A leucine sits in the middle of this binding site, on a strand whose backbone is open to pairing with a partner. Aromatic residues flank it, and a helix with both greasy and charged side chains runs nearby. The site belongs to an autophagy-related protein from an orb-weaver spider (family Araneidae), and the sequence here may be just one domain of it.

The target: MDFKRETSESRRREISKLLRKKTPDSVPVIITRMSSEKVLPRLESSNYLFRNDHQVMHLMVYLRSKLNIKPERCIFLVTKGNILCPSSYICELYEKYRHEDDILHISYGSENVFG

The starting binder, a nanobody: EVQLLESGGGLVQAGDSLRLSCAASGRTSSLRTAGWFRQAPGKEREFVAAINTRSGSTYYADSVKGRFTISRDNAKNTVYLQMNSLKPEDTAIYYCAAVQFVIVVNIGDENFYIYWGQGTQVTVSS

Backbone model:
């Protein structure tokens, strides 16, 4: 079952605050497939924890492994309309772009250059 | 809103097997990672095993690989730790832990787990 669908915005906020209070160096992230993406599969879960020292490139490596993405296929990640740089720290993106549920929402796609 | 209760601990001989259970109650459908940690007297708590509740992927500390098996019964909201070929160094309090998130890197870092049981004692005599 999808975390966003089964858990209200206010409850997601409560969970995020509890987690961040207990483990300040953890970063809660929701990762979903872009609605326009038709080739890459959906992840089995949408809700993920990262550490403050994790960068976007770590998420990209994780996605490639979990989705069996062939080396020749490009992927890109987006939050709030911005394509993410692999060297960006996820904790900095969290502070800048987190949604009202206190979670960073990221979408992935493979070839949506004309969008 | 999630409570975890361990059971199945006890005193056994080296070479014996034990099966620990961790029953989850409350809003358990939101859980994504569950695992076991242990703490021996005078030592820091250490990771034993974890399971992703959706994918079924399992992870083990090197010290228990091949001897311990983590599993889950989704219908019962219960996570199990089957411990075979027990050794005196496996003596510890075993804690069940869980969180609503898939842990991407370092699933053995206890700081990523929000919910914890009170622990169950396992004692392995030589």
């Amino acid at each position: 079952m999808d975390f966003k669908r089964e858990t209200s915005e206010s409850r997601r906020r409560e969970i995020s605050k509890l987690l961040r209070k207990k483990t300040p160096d953890s970063v809660p992230v929701i990762i979903t497939r872009m609605s326009s993406e038709k080739v890459l599969p959906r992840l089995e879960s949408s809700n993920y924890l990262f550490r403050n020292d994790h960068q976007v490139m770590h998420l990209m490596v994780y996605l490639r492994s979990k989705l069996n993405i062939k080396p020749e296929r490009c992927i890109f990640l987006v939050t709030k309309g911005n394509i993410l740089c692999p060297s960006s720290y996820i904790c900095e993106l969290y502070e800048k772009y987190r949604h009202e549920d206190d979670i960073l929402h990221i979408s992935y796609g493979s070839e949506n250059v004309f969008g | 809103e999630v409570q975890l209760l361990e059971s199945g601990g006890g005193l056994v001989q080296a070479g014996d097997s034990l099966r620990l259970s961790c029953a989850a109650s409350g809003r358990t459908s939101s859980l994504r990672t569950a695992g076991w940690f242990r703490q021996a007297p005078g030592k820091e708590r250490e990771f034993v095993a974890a399971i992703n509740t959706r994918s079924g992927s399992t992870y083990y500390a090197d010290s228990v690989k091949g001897r311990f098996t983590i599993s889950r019964d989704n219908a019962k909201n219960t996570v199990y730790l089957q411990m075979n070929s027990l050794k005196p160094e496996d003596t510890a309090i075993y804690y069940c832990a869980a969180v609503q998130f898939v842990i991407v890197v370092n699933i053995g870092d206890e700081n990523f787990y929000i919910y914890w049981g009170q622990g169950t004692q396992v004692t392995v005599s030589s």

Residues are numbered sequentially along each chain, with no antibody numbering scheme. All structures and outcomes below come from a structural model, so they are plausible predictions that no experiment has checked.

At the start, the binder's CDR3 loop lies along that strand. Its Val102 and Val104 form backbone hydrogen bonds with the target's central leucine, Leu49, while its Phe101 nestles between strand and helix. CDR1 and CDR2 reach toward the target's N-terminus. Each mutant is made from the best design so far, called the reference, and is compared with it.

## Aspartate at 113

What happens on changing the binder's tyrosine 113 to aspartate? This CDR3 residue hydrogen-bonds through its backbone to the target's Lys22.

The calculation strongly disfavors the mutant, and the reference stays. The model cannot place this binder with confidence, so there are no reliable contacts to explain the loss. The aromatic ring may help hold the loop in shape.

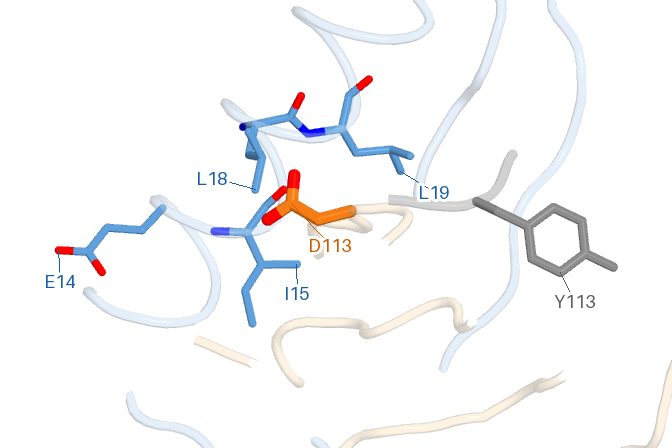
Tyrosine 113 to aspartate, with the mutant laid onto the earlier pose, showing the old side chain in gray, the new one in orange and the target's Glu14, Ile15, Leu18 and Leu19 in blue. Each close-up shows one of several predicted models, with close polar atoms joined by dashes; only those that persist from model to model count as bonds in the text.

## Glutamate at 109

Does a longer acid matter, as in aspartate 109 to glutamate? In the reference, this CDR3 aspartate forms a salt bridge with the target's Arg51.

Predicted binding is about the same, and the edit is not kept. Glu109 retains the charge but finds no lasting partner on the target, which suggests the bridge contributes little.

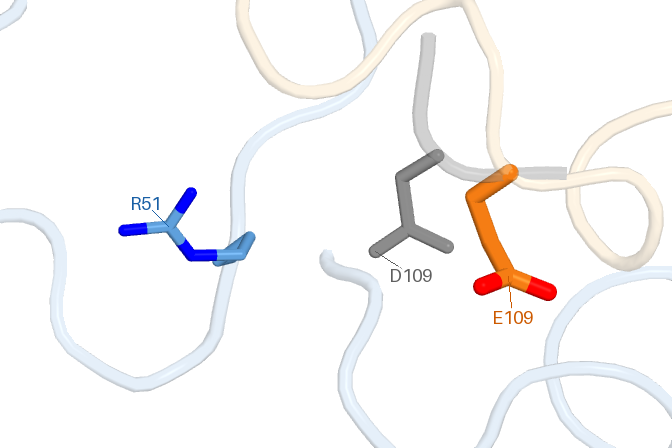
Aspartate 109 to glutamate, beside the target's Arg51.

## Threonine at 109

What about aspartate 109 to threonine, which removes the charge that pairs with the target's Arg51?

The two designs are about level by the score, so Asp109 stays. Thr109 makes no persistent contact either. Exposed salt bridges often gain little over contact with water, which could explain why both replacements are tolerated.

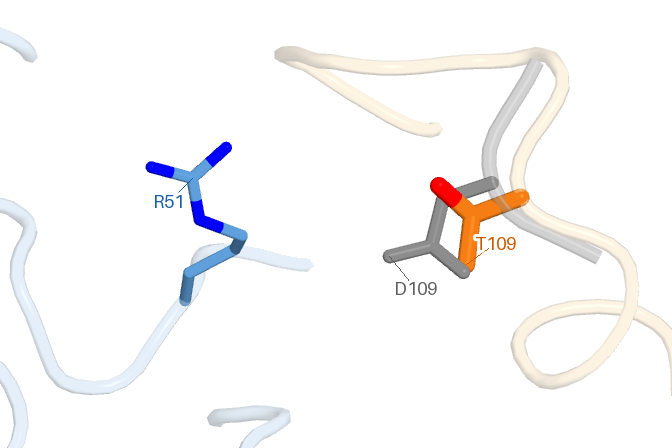
Aspartate 109 to threonine, with the target's Arg51.

## Arginine at 112

How does the binder respond to changing phenylalanine 112 to arginine? The ring, in CDR3, rests against the target's Ser26, Leu49, Phe50 and Arg51.

The result is a large predicted gain, and this mutant becomes the reference. Arg112 lies against the target's Thr23 and forms a salt bridge with its Asp25. Elsewhere, binder residues Val99, Gln100 and Val104 pick up contacts with the target's Leu19, Phe3 and Leu49, respectively. The likely reason is that a long, positive side chain can engage an acid that phenylalanine leaves unused.

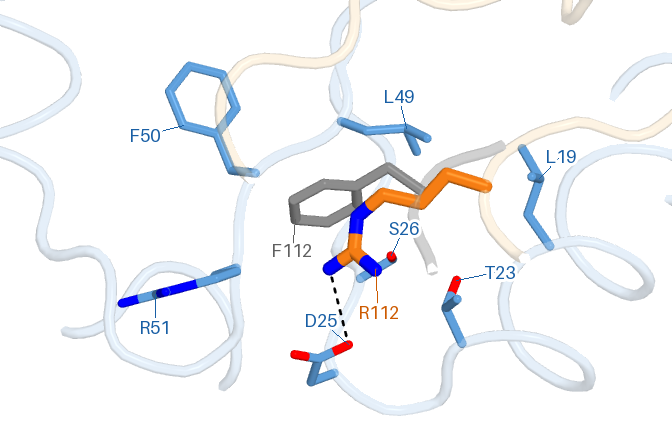
Phenylalanine 112 to arginine, among target residues including Thr23, Asp25, Ser26, Leu49 and Arg51.

## Isoleucine at 102, valine at 114

What comes of pairing valine 102 to isoleucine with isoleucine 114 to valine? The binder's Val102 bonds backbone to backbone with the target's Asn47 and Leu49 and leans on its Tyr48. The binder's Ile114 touches the target's Leu19.

Together the edits are predicted to boost binding, and both are carried forward. Ile102 keeps the same partners, while Val114 meets Leu18, Leu19 and Lys22 on the target's helix. The binder's Arg27 gains a salt bridge to the target's Glu14, though some contacts elsewhere fade. The smaller valine may sit better on the helix, or the larger isoleucine may cover Tyr48 better, but their effects cannot be separated here.

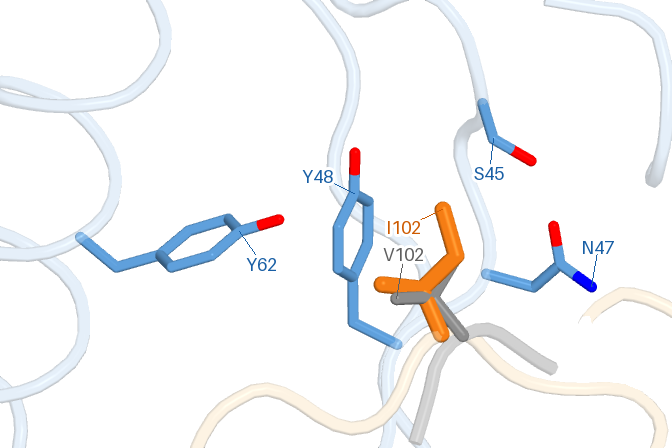
Valine 102 to isoleucine, near the target's Ser45, Asn47, Tyr48 and Tyr62.

## Methionine at 112

What does arginine 112 to methionine do? In the current reference, the arginine pairs with the target's Asp25, hydrogen-bonds to its Ser26 and lies against its Leu49 and Arg51, despite the latter's like charge.

This edit is predicted to diminish binding sharply and is dropped. Met112 touches the target's Ser26, Leu49, Phe50 and Arg51, just as phenylalanine does. Length and flexibility apparently cannot replace the polar bonds, even with the repulsion relieved.

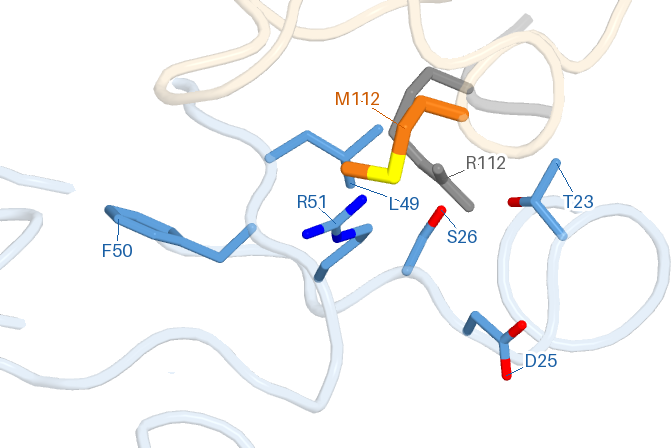
Arginine 112 to methionine, with the target's Thr23, Asp25, Ser26, Leu49, Phe50 and Arg51.

## Proline at 107

Does restricting the CDR3 backbone, by changing isoleucine 107 to proline, have an effect? The isoleucine has no regular contact with the target.

The calculation is indifferent, and the reference stands. Pro107 also stays clear of the target, although the binder's Arg32 gains a hydrogen bond to the target's Asn47. This part of the loop seems to accept proline without profiting from it.

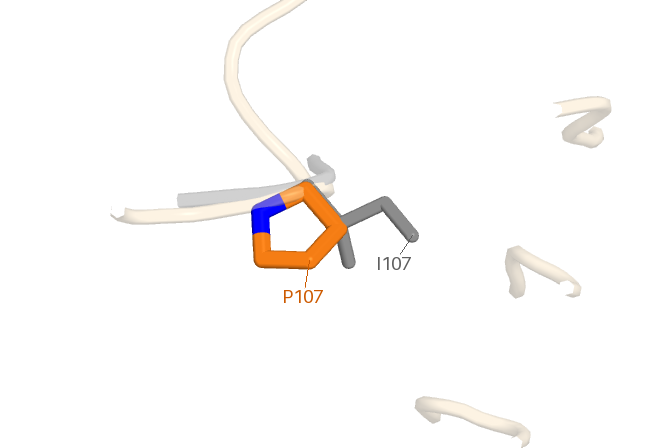
Isoleucine 107 to proline, with no target residue near enough to draw.

## Serine at 114

What follows from changing valine 114 to serine? The valine sits against Leu18, Leu19 and Lys22 of the target's helix.

A large predicted loss follows, so Val114 stays. Of those target residues, Ser114 reaches only Leu18. The binder's Arg27 also loses its bridge to the target's Glu14, while other CDR1 residues gain contacts. A small hydroxyl side chain is probably a poor cover for leucines and the greasy stem of a lysine.

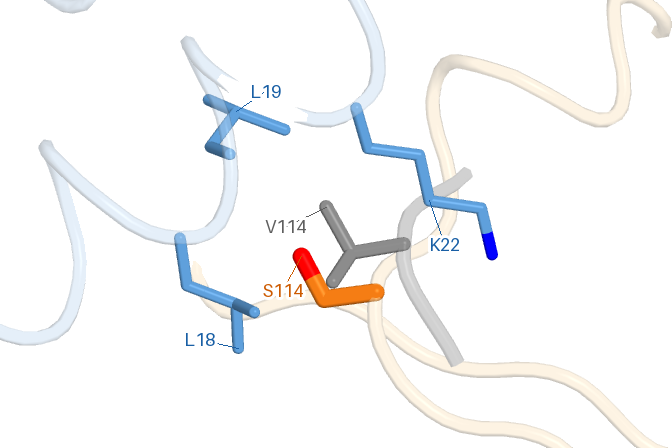
Valine 114 to serine, facing the target's Leu18, Leu19 and Lys22.

## Leucine at 112

How does arginine 112 to leucine fare? A branched hydrocarbon replaces the side chain that bonds to the target's Asp25 and Ser26 and touches its Leu49 and Arg51.

By the score, the mutant is far inferior, and arginine remains. Leu112 keeps the packing against Leu49 and Arg51 but loses the polar bonds. Phenylalanine, methionine and leucine all trail arginine, which points to the pairing with Asp25 as the likely difference.

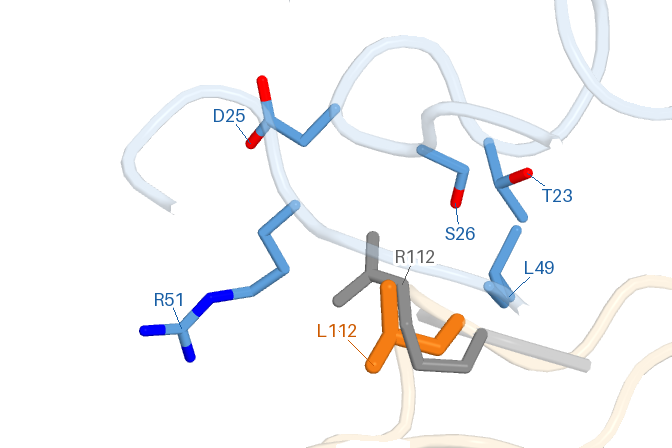
Arginine 112 to leucine, with the target's Thr23, Asp25, Ser26, Leu49 and Arg51.

## Lysine at 27, phenylalanine at 54

What if arginine 27 to lysine comes with arginine 54 to phenylalanine? Arg27, in CDR1, lies against the target's Arg11 and bridges to its Glu14. Arg54, in CDR2, pairs with the target's Glu6.

The combination is heavily disfavored by the calculation, and neither edit is kept. Lys27 now touches the target's Glu6, and Phe54 its Glu44. Their salt bridges are gone, as is the one from the binder's Arg32 to Glu6, and the binder's Phe101 loses the target's Ile15. Lost charge pairing may let the binder shift, though neither edit can be blamed alone.

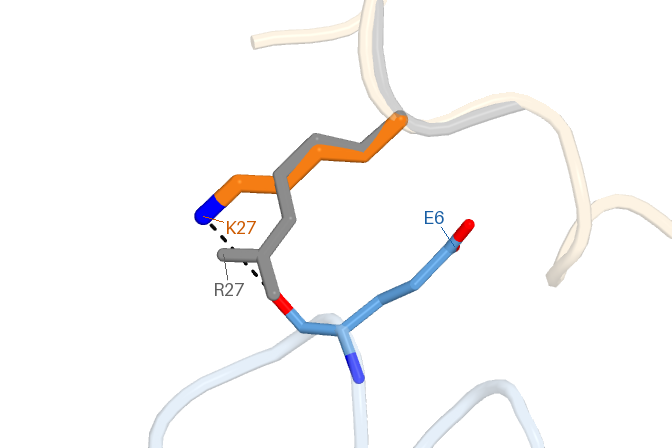
Arginine 27 to lysine, near the target's Glu6, with the old binder laid onto the new pose.

## Tyrosine at 32, asparagine at 100

Where does arginine 32 to tyrosine lead when joined by glutamine 100 to asparagine? Arg32, in CDR1, touches the target's Phe3 and Asn47 and bridges to its Glu6. Gln100, in CDR3, rests on the target's Ile15 and makes a backbone hydrogen bond to its Asn47.

Predicted binding hardly moves, and the reference is unchanged. Tyr32 keeps the packing and trades the salt bridge for a hydrogen bond to the backbone of the target's Phe3. Asn100 repeats glutamine's contacts, so the exchange looks roughly even.

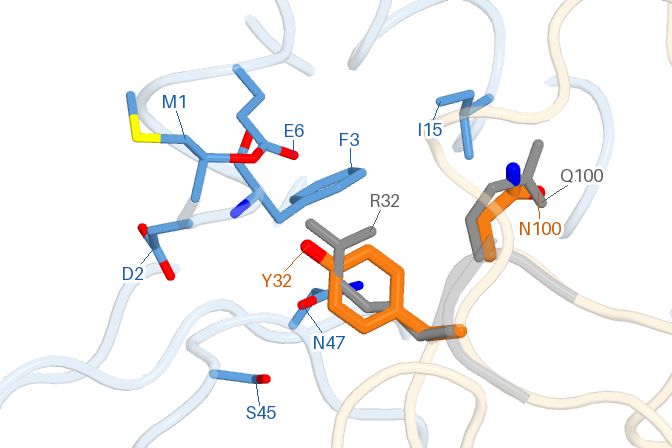
Arginine 32 to tyrosine and glutamine 100 to asparagine, with target residues including Phe3, Glu6, Ile15 and Asn47.

## Isoleucine at 55, valine at 102

What is the effect of serine 55 to isoleucine together with isoleucine 102 to valine? Ser55, in CDR2, only grazes the target's Glu44, while the binder's Ile102 pairs with the target's strand and touches its Tyr48.

The predicted loss is large, and both edits are discarded. The new residues make much the same contacts as the old, so the local picture explains little. Farther off, the binder's Arg27 and Arg54 lose their salt bridges, and its Arg112 loses the hydrogen bond to the target's Ser26. Isoleucine at 102 may help seat the binder, but the edit at 55 could also be responsible.

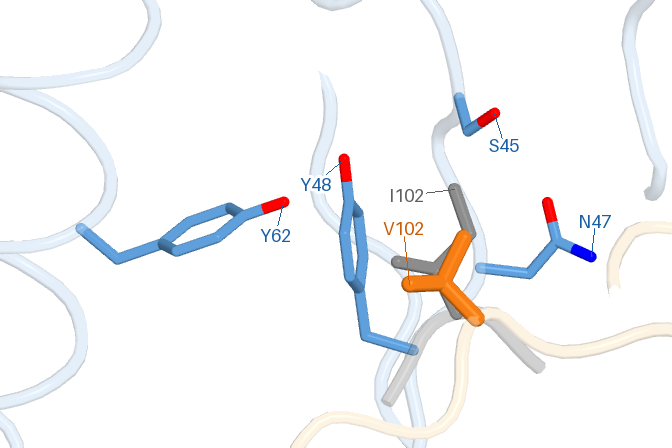
Isoleucine 102 to valine, near the target's Ser45, Asn47, Tyr48 and Tyr62.

## Asparagine at 30

Does serine 30 to asparagine make a difference? This CDR1 serine just brushes the target's Phe3, Thr7, Arg11, Ile15 and Asn47.

The calculation shows no real preference, so Ser30 stays. Asn30 settles against the target's Phe3 and Ile15 and hydrogen-bonds to its Thr7 and Arg11. The added contacts may only repay the cost of stripping water from an amide.

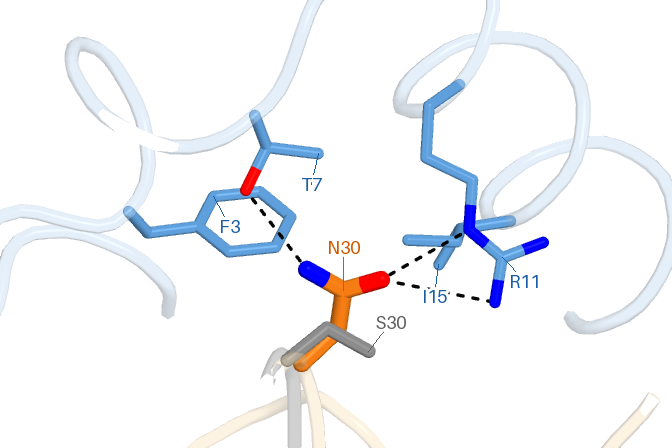
Serine 30 to asparagine, among the target's Phe3, Thr7, Arg11 and Ile15.

## Tyrosine at 32, histidine at 100

What happens when arginine 32 to tyrosine is paired with glutamine 100 to histidine? As before, the arginine contacts the target's Phe3, Glu6 and Asn47, and the glutamine its Ile15 and Asn47.

This pair is favored by the calculation and becomes the reference. Tyr32 lies against the target's Phe3, Ser45 and Asn47 and hydrogen-bonds to its Glu6 and the backbone of its Met1. His100 keeps glutamine's partners. Only position 100 distinguishes this mutant from the earlier Tyr32 mutant, so histidine is preferred to asparagine in this setting. Its own contacts do not show why, though its ring may help position the tyrosine. Neither edit is tested alone.

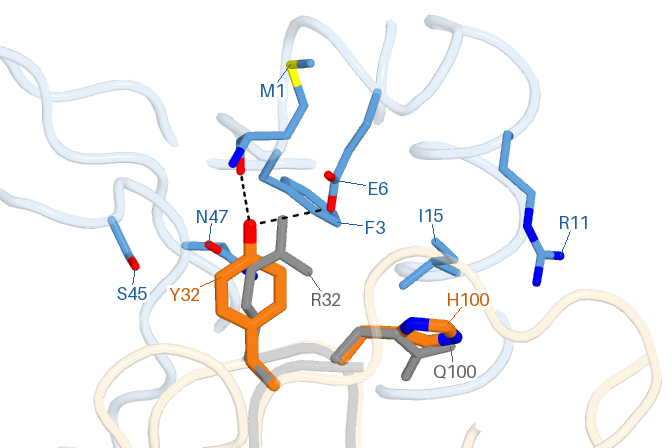
Arginine 32 to tyrosine and glutamine 100 to histidine, with target residues including Met1, Phe3, Glu6, Ile15 and Asn47.

## Methionine at 27

How does arginine 27 to methionine play out? The arginine forms a salt bridge with the target's Glu14. It also lies against the target's like-charged Arg11 and makes a backbone hydrogen bond to it.

The mutant is inferior by the score, and Arg27 stays. Met27 sits by the target's Glu6 and Thr7 instead, and the binder's Tyr32 loses hold of the target's Phe3 and Glu6, despite new contacts nearby. The lysine mutant shows a similar move, suggesting that arginine specifically helps anchor CDR1 at Glu14.

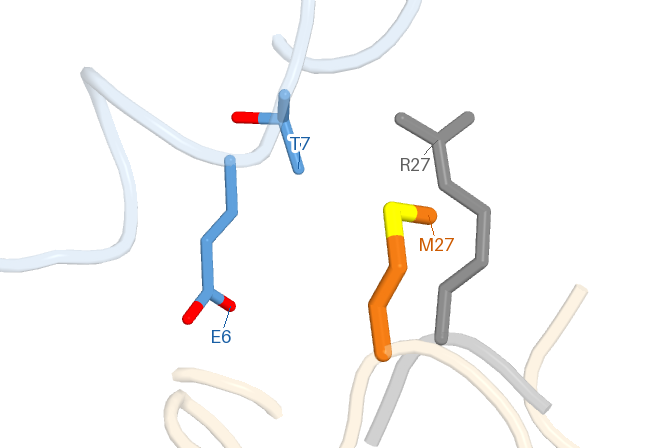
Arginine 27 to methionine, by the target's Glu6 and Thr7, with the old binder laid onto the new pose.

## What the target wants

The best design carries phenylalanine 112 to arginine, valine 102 to isoleucine, isoleucine 114 to valine, arginine 32 to tyrosine and glutamine 100 to histidine. Together they give a large predicted gain over the start, with a confidently modelled interface.

Its sequence: EVQLLESGGGLVQAGDSLRLSCAASGRTSSLYTAGWFRQAPGKEREFVAAINTRSGSTYYADSVKGRFTISRDNAKNTVYLQMNSLKPEDTAIYYCAAVHFIIVVNIGDENRYVYWGQGTQVTVSS

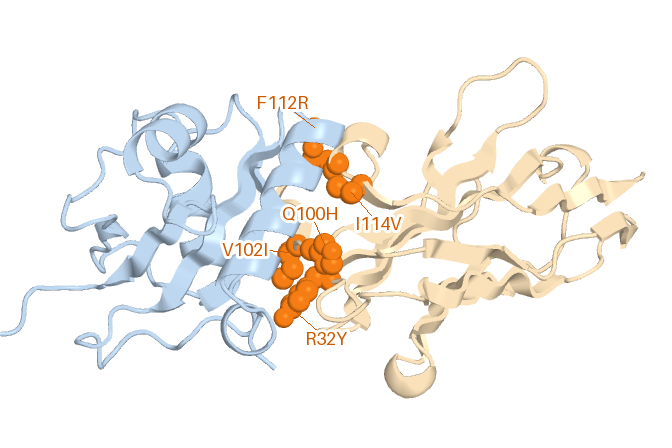
The whole final complex, with the target in pale blue, the binder in pale orange and the side chains that differ from the start as orange spheres.

The predictions favor a hydrophobic CDR3 paired with the target's strand. The binder's Ile102 and Val104 supply backbone hydrogen bonds and cover the target's Tyr48, while its Phe101 fits among the target's Ile15, Leu19, Pro28 and Leu49. Positions 101 and 104 are never edited, so their importance is inferred from the structure. Beside this core, the calculation prefers arginine at binder position 112, reaching the target's Asp25, and a compact hydrophobic residue at 114, against the target's helix.

Near the target's N-terminus, the favored design keeps Arg27 and Arg54 opposite the target's Glu14 and Glu6, and combines Tyr32 with His100. Binder positions 30, 107 and 109 tolerate the replacements tried. The predictions argue against a hydrophobic residue at 112, aspartate at 113, serine at 114, isoleucine at 55 combined with valine at 102, and giving up the arginine at 27.